The target is 2-hydroxymuconate tautomerase from Pseudomonadota: MPFARLTMSLDLPVDQRRDLCNELTDLIASALGKRRELTSVLMEVMDVHHWTVGGTDQPTAAHLEVCVTAGTNTEEQKAVFMVGAMALLRSALPDLNPATYIVVKEHPGTDWGYDGRSQADRARRRG

The starting antibody Fv, with its heavy (HC) and light (LC) chains each numbered sequentially: VH: QVQLVQSGAEVKKPGASVKVSCKASGYTFTYHFIHWVRQAPGQGLEWVGWIDPDEGVSFYAQKFRGRVTMTRDTSISTAYMELSRLRSDDTAVYYCARAEVIGLSQALMYWGRGTLVTVSS VL: QAVLTQPPSVSGAPGQRVTISCTGSSSNIGAGSKIHWYQQLPGTAPKLLIYGNSYRPSGVPDRFSGSKSGTSASLAITGLQAEDEADYYCQSGGIAALKAVFGGGTQLTVL

The two are predicted to dock like this:
Amino acid sequence: MPFARLTMSLDLPVDQRRDLCNELTDLIASALGKRRELTSVLMEVMDVHHWTVGGTDQPTAAHLEVCVTAGTNTEEQKAVFMVGAMALLRSALPDLNPATYIVVKEHPGTDWGYDGRSQADRARRRG
Amino acid sequence: QVQLVQSGAEVKKPGASVKVSCKASGYTFTYHFIHWVRQAPGQGLEWVGWIDPDEGVSFYAQKFRGRVTMTRDTSISTAYMELSRLRSDDTAVYYCARAEVIGLSQALMYWGRGTLVTVSS
Amino acid sequence: QAVLTQPPSVSGAPGQRVTISCTGSSSNIGAGSKIHWYQQLPGTAPKLLIYGNSYRPSGVPDRFSGSKSGTSASLAITGLQAEDEADYYCQSGGIAALKAVFGGGTQLTVL
């Protein structure tokens, strides 16, 4: 159900990219309680001209966004996810600035879905 | 040079609480998670939980949720574990250990010597 | 919840090779999980022997080795010595799993 987008300024070897995607998928399941088999992770490596923190170019940078249905995660679950995600990013991308953002994007269940059906519709059909 | 120095042994009655400390030195305290692991006499190792000293975010084993609280004081590089509503089966040596973020694995390289907590009437 | 199963005891003579197994389920030892091994001498804190399935920290002799296949991991000790008599624990965990799970421990006796 969740969709995650990880953007990095630095490419990784194929096996390390695969491991990081798998680890993100596992973390989303363990921290946010989402089904692993429905978790979509898109990893993007972008050659950006400037990626700055405080106006200073970063040799290595990353940004993570995870889309979830609003009301399905507690504040504590999100805090644990952000701590874990930052630790995963630091492990894969040494020298990341502490001002690296992990964003949990909450969507109303009417506003997103998968396989052509909204999450609100899926919730009503379940029960 | 990395050291984790734990507080001394404690004797408690059932129903009481205990707070064990773990003072870190030889590294930047906020860069590594601290795990707590206990071992009852003659028994194996049992994971209690971890704390991220930087943010103060913690995660506990299901068995201890509701009875354990992990905190830290970054000004003195010290982590704490408090266990409440003690029972006789909480008698154990309580270890703190520093996690290594090696290959995404969080191995426990450095351990304190342990703190014996005895719960008896 | 998740359980890591180790034999309660193993034994061997000096100079021999012994192995200690650590068996779990797909939810705790499956693909992507890392297994660590600890040695605990009597009356002491555990000591990390093997991390990330197969890597040795500095100072651990190369006669200790680890491996993982599927839902099973193994610690091998070659050239067994009297000072290897200890308890050995496997542990699964990592950032993504959020938790650590210890095996029940294996008592190694050197005959």

All structures and binding effects here are predicted by computation, and none has been measured.

For the first step, HC Val57 to Leu with LC Ala97 to Ser, the predicted change in binding is a large decrease. Val57, in CDR-H2, rests against the target's helical Ala79, Val80 and Val83, while Ala97, in CDR-L3, only grazes target Ser30. The variant cannot be placed reliably on the target. Leucine may be too long, but this step cannot separate the substitutions. The start remains the running best.

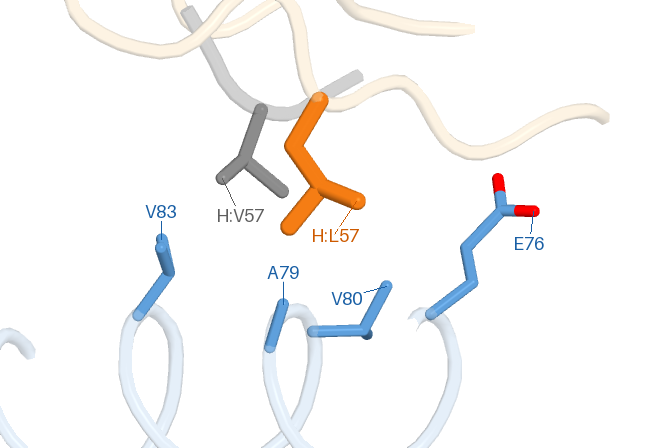
HC Val57 to Leu, with the old side chain gray, the new one orange, and target residues including Ala79, Val80 and Val83 blue. Here and below, any dashes link polar atoms that lie close in one sampled model; the description keeps to bonds found in a majority of the models.

After HC Glu55 to Ile and LC Ile95 to Tyr, the binder is expected to hold the target more loosely than the running best does. Glu55 in CDR-H2 touches target Val83, and Ile95 in CDR-L3 covers target Gly84, Ala87 and Leu88. No dependable complex emerges. A tyrosine ring may fit that patch poorly, though either substitution could be responsible.

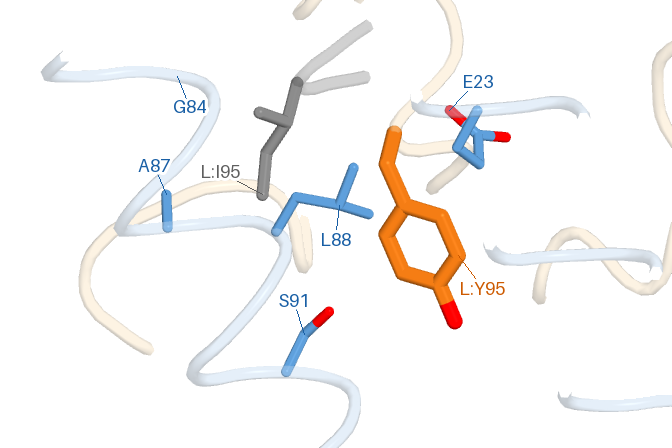
LC Ile95 to Tyr beside target Gly84, Ala87 and Leu88.

It seems that HC Phe33 to Tyr, placed in the running best, is strongly unfavorable to predicted binding. The phenylalanine, in CDR-H1, lies against target Val83. The variant's placement is uncertain, but the only addition is a hydroxyl, which may be costly to bury beside a nonpolar side chain.

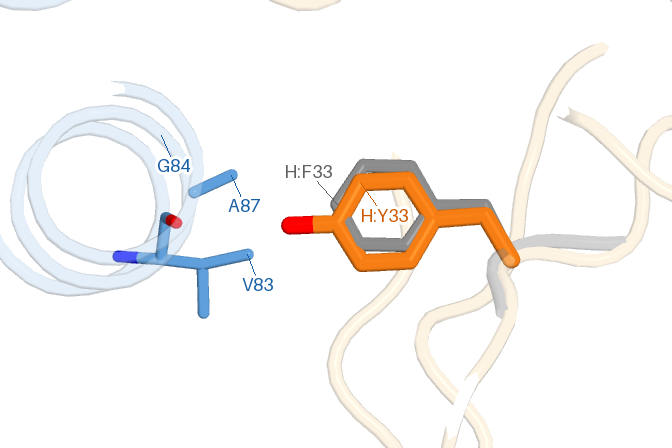
HC Phe33 to Tyr, overlaid on the earlier pose, with target Val83, Gly84 and Ala87.

For HC Val57 to Phe with LC Ala97 to Asn, computed binding falls sharply. Valine's fit against target Ala79, Val80 and Val83 gives way to no trustworthy arrangement. An aromatic ring could crowd that helix, although the asparagine near target Ser30 may also contribute.

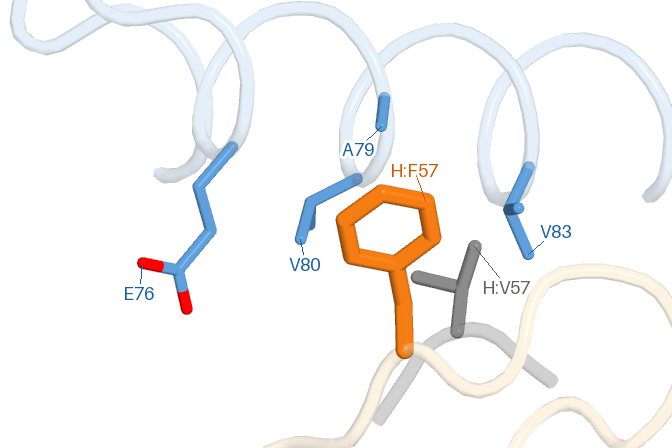
HC Val57 to Phe beside target Ala79, Val80 and Val83.

After HC Leu104 to Ile, the modelled grip is about as tight as that of the running best. Both isomers contact target Glu23 from CDR-H3, but isoleucine lacks leucine's backbone hydrogen bond to target Ser91. That bond apparently matters little in this setting, and leucine stays.

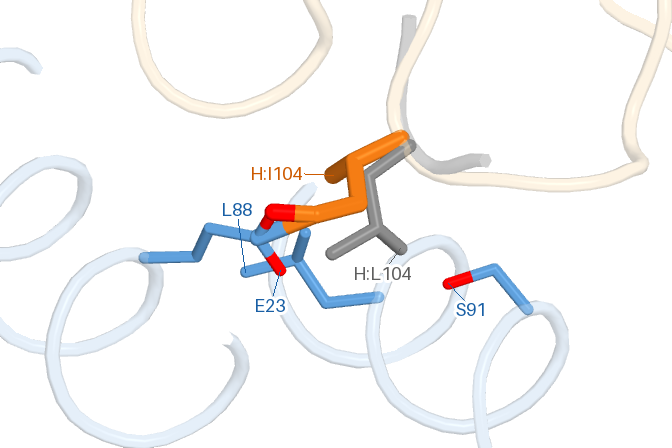
HC Leu104 to Ile with target Glu23, Leu88 and Ser91.

Placing LC Ala96 to Tyr in the running best appears highly unfavorable to predicted binding. This CDR-L3 alanine nestles against target Glu23, Asp26 and Leu27, and its backbone hydrogen-bonds to target Ser30. With tyrosine there is no convincing binding mode, probably because a loop so close to the helix leaves no room for a ring.

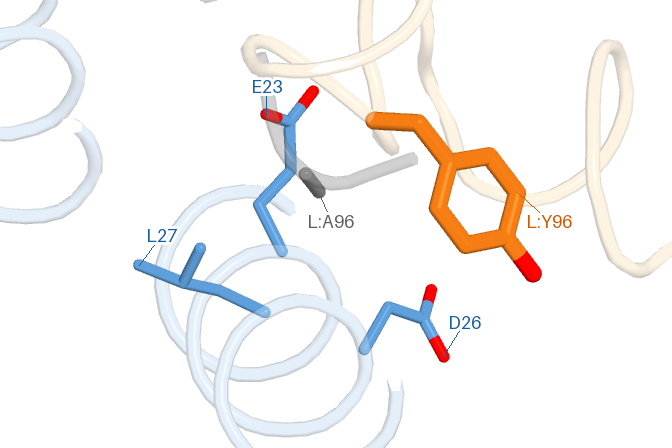
LC Ala96 to Tyr beside target Glu23, Asp26 and Leu27.

The computed effect of HC Trp50 to Leu with HC Gly103 to Thr is a large loss of binding. Trp50 in CDR-H2 leans on target Val83, and Gly103 in CDR-H3 skims target Ser91. The new contacts cannot be read with confidence. Leucine offers less surface than tryptophan, and threonine restricts the backbone more than glycine, so either could hurt.

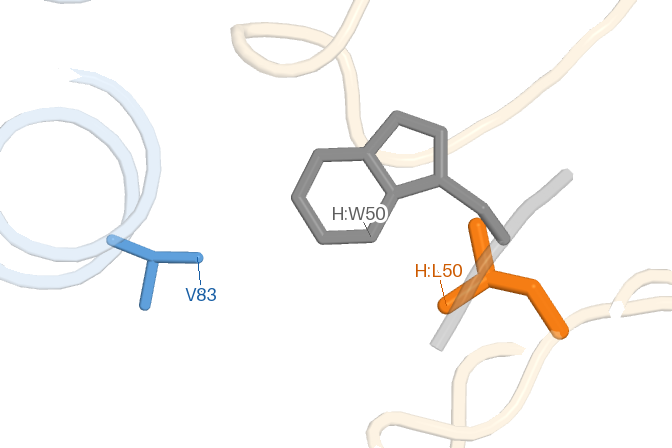
HC Trp50 to Leu next to target Val83.

After HC Val57 to Met and LC Ala96 to Ile, the binder is predicted to hold on far more loosely than the running best. Both substitutions enlarge closely fitted residues, one by target Val80 and the other by target Leu27. No reliable complex results, and crowding is plausible at either site.

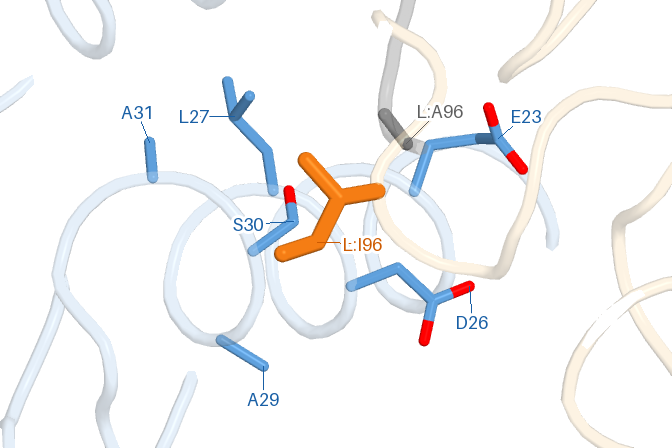
LC Ala96 to Ile, overlaid on the earlier pose, with target Glu23, Asp26, Leu27 and Ser30.

On its own, HC Val57 to Met seems very unfavorable to modelled binding, again leaving the binder's position unresolved. Methionine is nonpolar too, so hydrophobicity appears insufficient. The surface formed by target Ala79, Val80 and Val83 probably suits valine's short, branched shape.

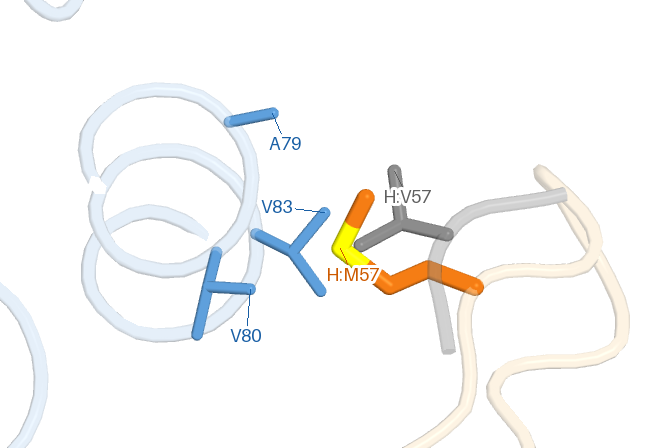
HC Val57 to Met against target Ala79, Val80 and Val83.

For LC Ala97 to Ser alone, the predicted change in binding is an increase, and this variant becomes the running best. Serine brushes target Ser30 just as alanine does, so the contacts do not explain the gain. The result does point to HC Leu57 as the likely liability in the first step.

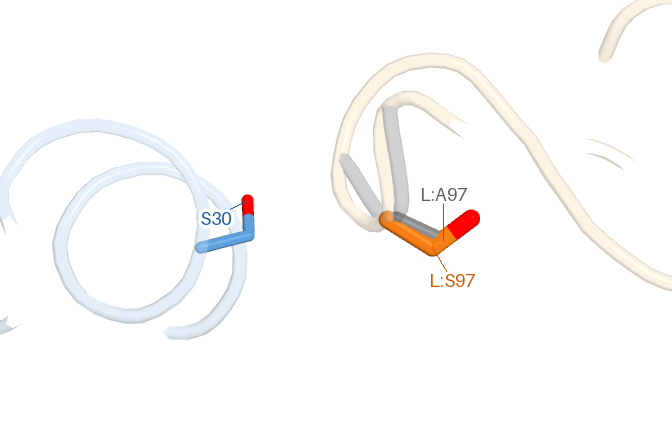
LC Ala97 to Ser near target Ser30.

After HC Val57 to Tyr and HC Gly103 to Asp, the expected hold is much looser than that of the running best, and the docking is uncertain. Tyrosine brings bulk to valine's place against target Ala79, Val80 and Val83, in keeping with the earlier losses there. However, aspartate adds a charge near target Ser91, and its share is unknown.

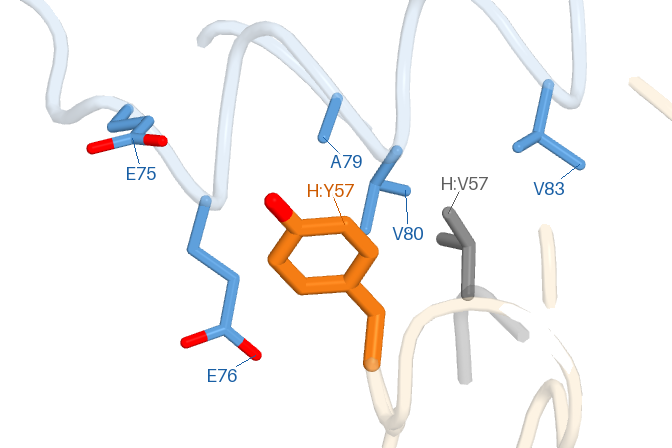
HC Val57 to Tyr with target Glu76, Ala79, Val80 and Val83.

It seems that LC Ala96 to Gly is strongly favorable to predicted binding, and it joins LC Ser97 in the running best. Glycine gives up alanine's packing but keeps the backbone hydrogen bond to target Ser30, adding bonds to target Glu23 and the main chain of target Leu27. The LC Ile95 backbone now also bonds to Glu23, and HC Leu104 reaches target Ala92. Removing the methyl probably lets the loop settle closer to the helix.

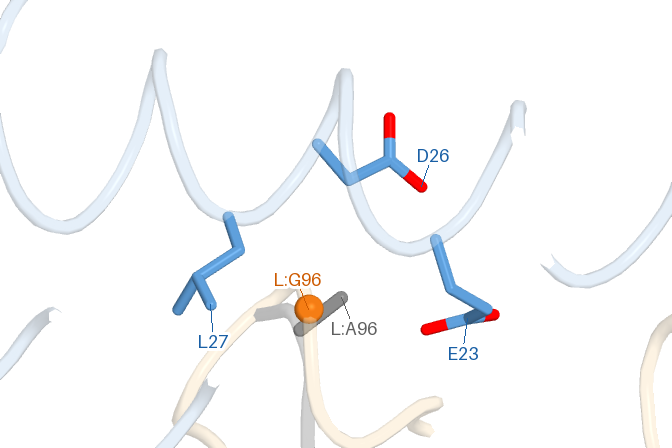
LC Ala96 to Gly beside target Glu23, Asp26 and Leu27.

For LC Ala31 to Gln, computed binding is essentially unchanged. This CDR-L1 alanine has no lasting contact with the target, and glutamine only just reaches target Asn22. The position seems too peripheral to matter much, and the substitution is not kept.

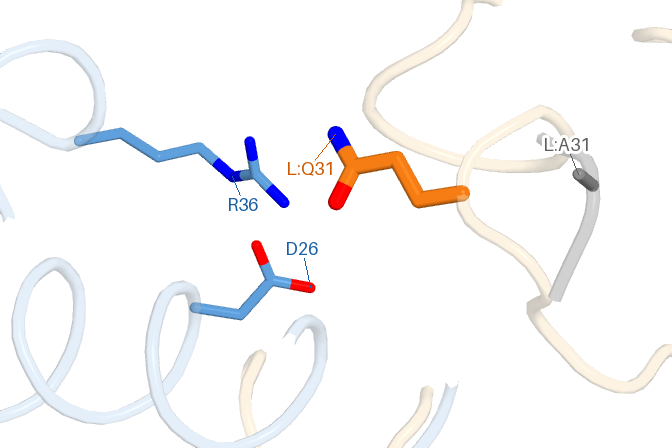
LC Ala31 to Gln, with the old binder overlaid on the new pose, near target Asp26 and Arg36.

After HC Tyr31 to Lys and HC Glu55 to Thr, the binder is predicted to hold on more tightly than the running best, and both are carried forward. Position 31, in CDR-H1, makes no steady contact before or after, while threonine retains glutamate's contact with target Val83. A small, uncharged residue may suit that nonpolar neighbor better, but neither substitution can be credited alone.

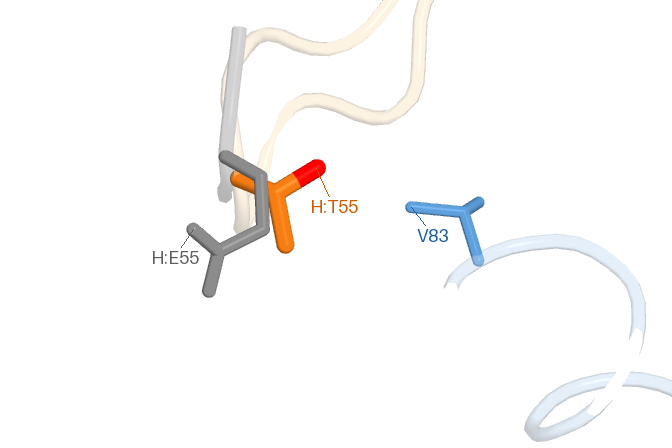
HC Glu55 to Thr next to target Val83.

Placed in the running best, LC Gly96 to Phe with LC Ser97 to Met appears unfavorable to computed binding. Glycine's hydrogen bonds to target Glu23, Leu27 and Ser30 disappear, phenylalanine meets target Gly84 instead, and methionine loses serine's glancing contacts. LC Ile95 leaves target Gly84 and Ala87, and LC Leu98 leaves target Ala31. The binder seems to shift, and neither HC Trp50 reaching target Val80 nor a new salt bridge from LC Lys34 to target Asp19 makes up the difference.

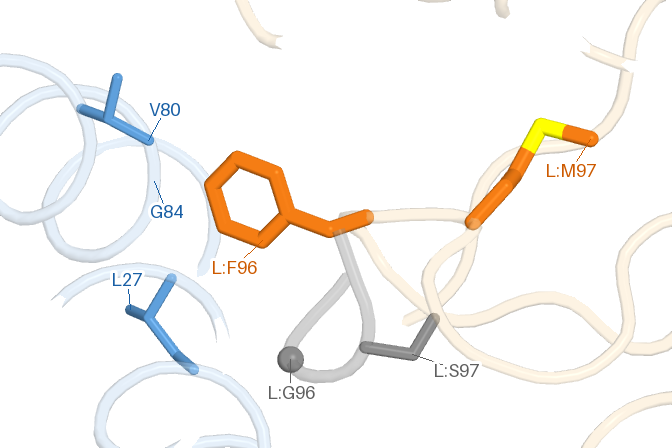
LC Gly96 to Phe and LC Ser97 to Met, with the old binder overlaid on the new pose, near target Leu27, Val80 and Gly84.

The best design overall combines LC Ala97 to Ser, LC Ala96 to Gly, HC Tyr31 to Lys and HC Glu55 to Thr. Its interface is modelled with confidence, and it is predicted to bind far better than the start.

Its sequence: VH: QVQLVQSGAEVKKPGASVKVSCKASGYTFTKHFIHWVRQAPGQGLEWVGWIDPDTGVSFYAQKFRGRVTMTRDTSISTAYMELSRLRSDDTAVYYCARAEVIGLSQALMYWGRGTLVTVSS VL: QAVLTQPPSVSGAPGQRVTISCTGSSSNIGAGSKIHWYQQLPGTAPKLLIYGNSYRPSGVPDRFSGSKSGTSASLAITGLQAEDEADYYCQSGGIGSLKAVFGGGTQLTVL

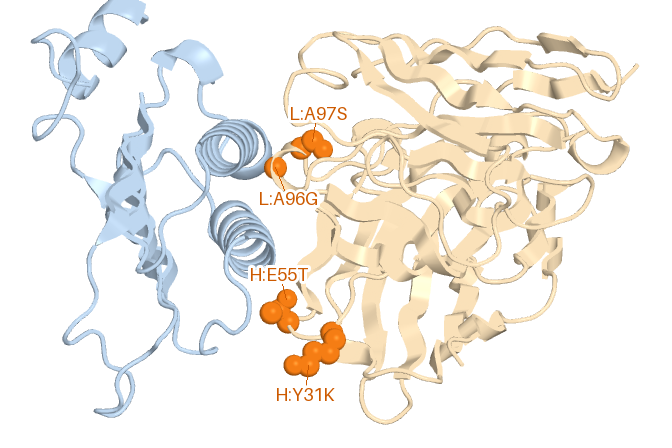
The whole final complex, with the target pale blue, the binder pale orange and side chains that differ from the start as orange spheres.

For this target, the predictions favor closely fitted nonpolar side chains on one helix and a close backbone approach to its neighbor. Target Val83 is surrounded by HC Phe33, Trp50, Asp52, Thr55 and Val57, with HC Phe59 on target Val80. Here they prefer a ring without a hydroxyl at HC 33 and compact valine at HC 57. Support for Trp50 and Thr55 comes only from paired substitutions.

The aliphatic HC Leu104, LC Ile95 and LC Leu98 span both helices, and isoleucine is tolerated at HC 104 in the starting design. LC 96 does best as glycine, with its backbone bonding to target Glu23, Leu27 and Ser30, and serine is preferred to alanine at LC 97. Above all, the predictions argue against added bulk at HC 57 and LC 96, where every variant carrying a larger residue fares worse.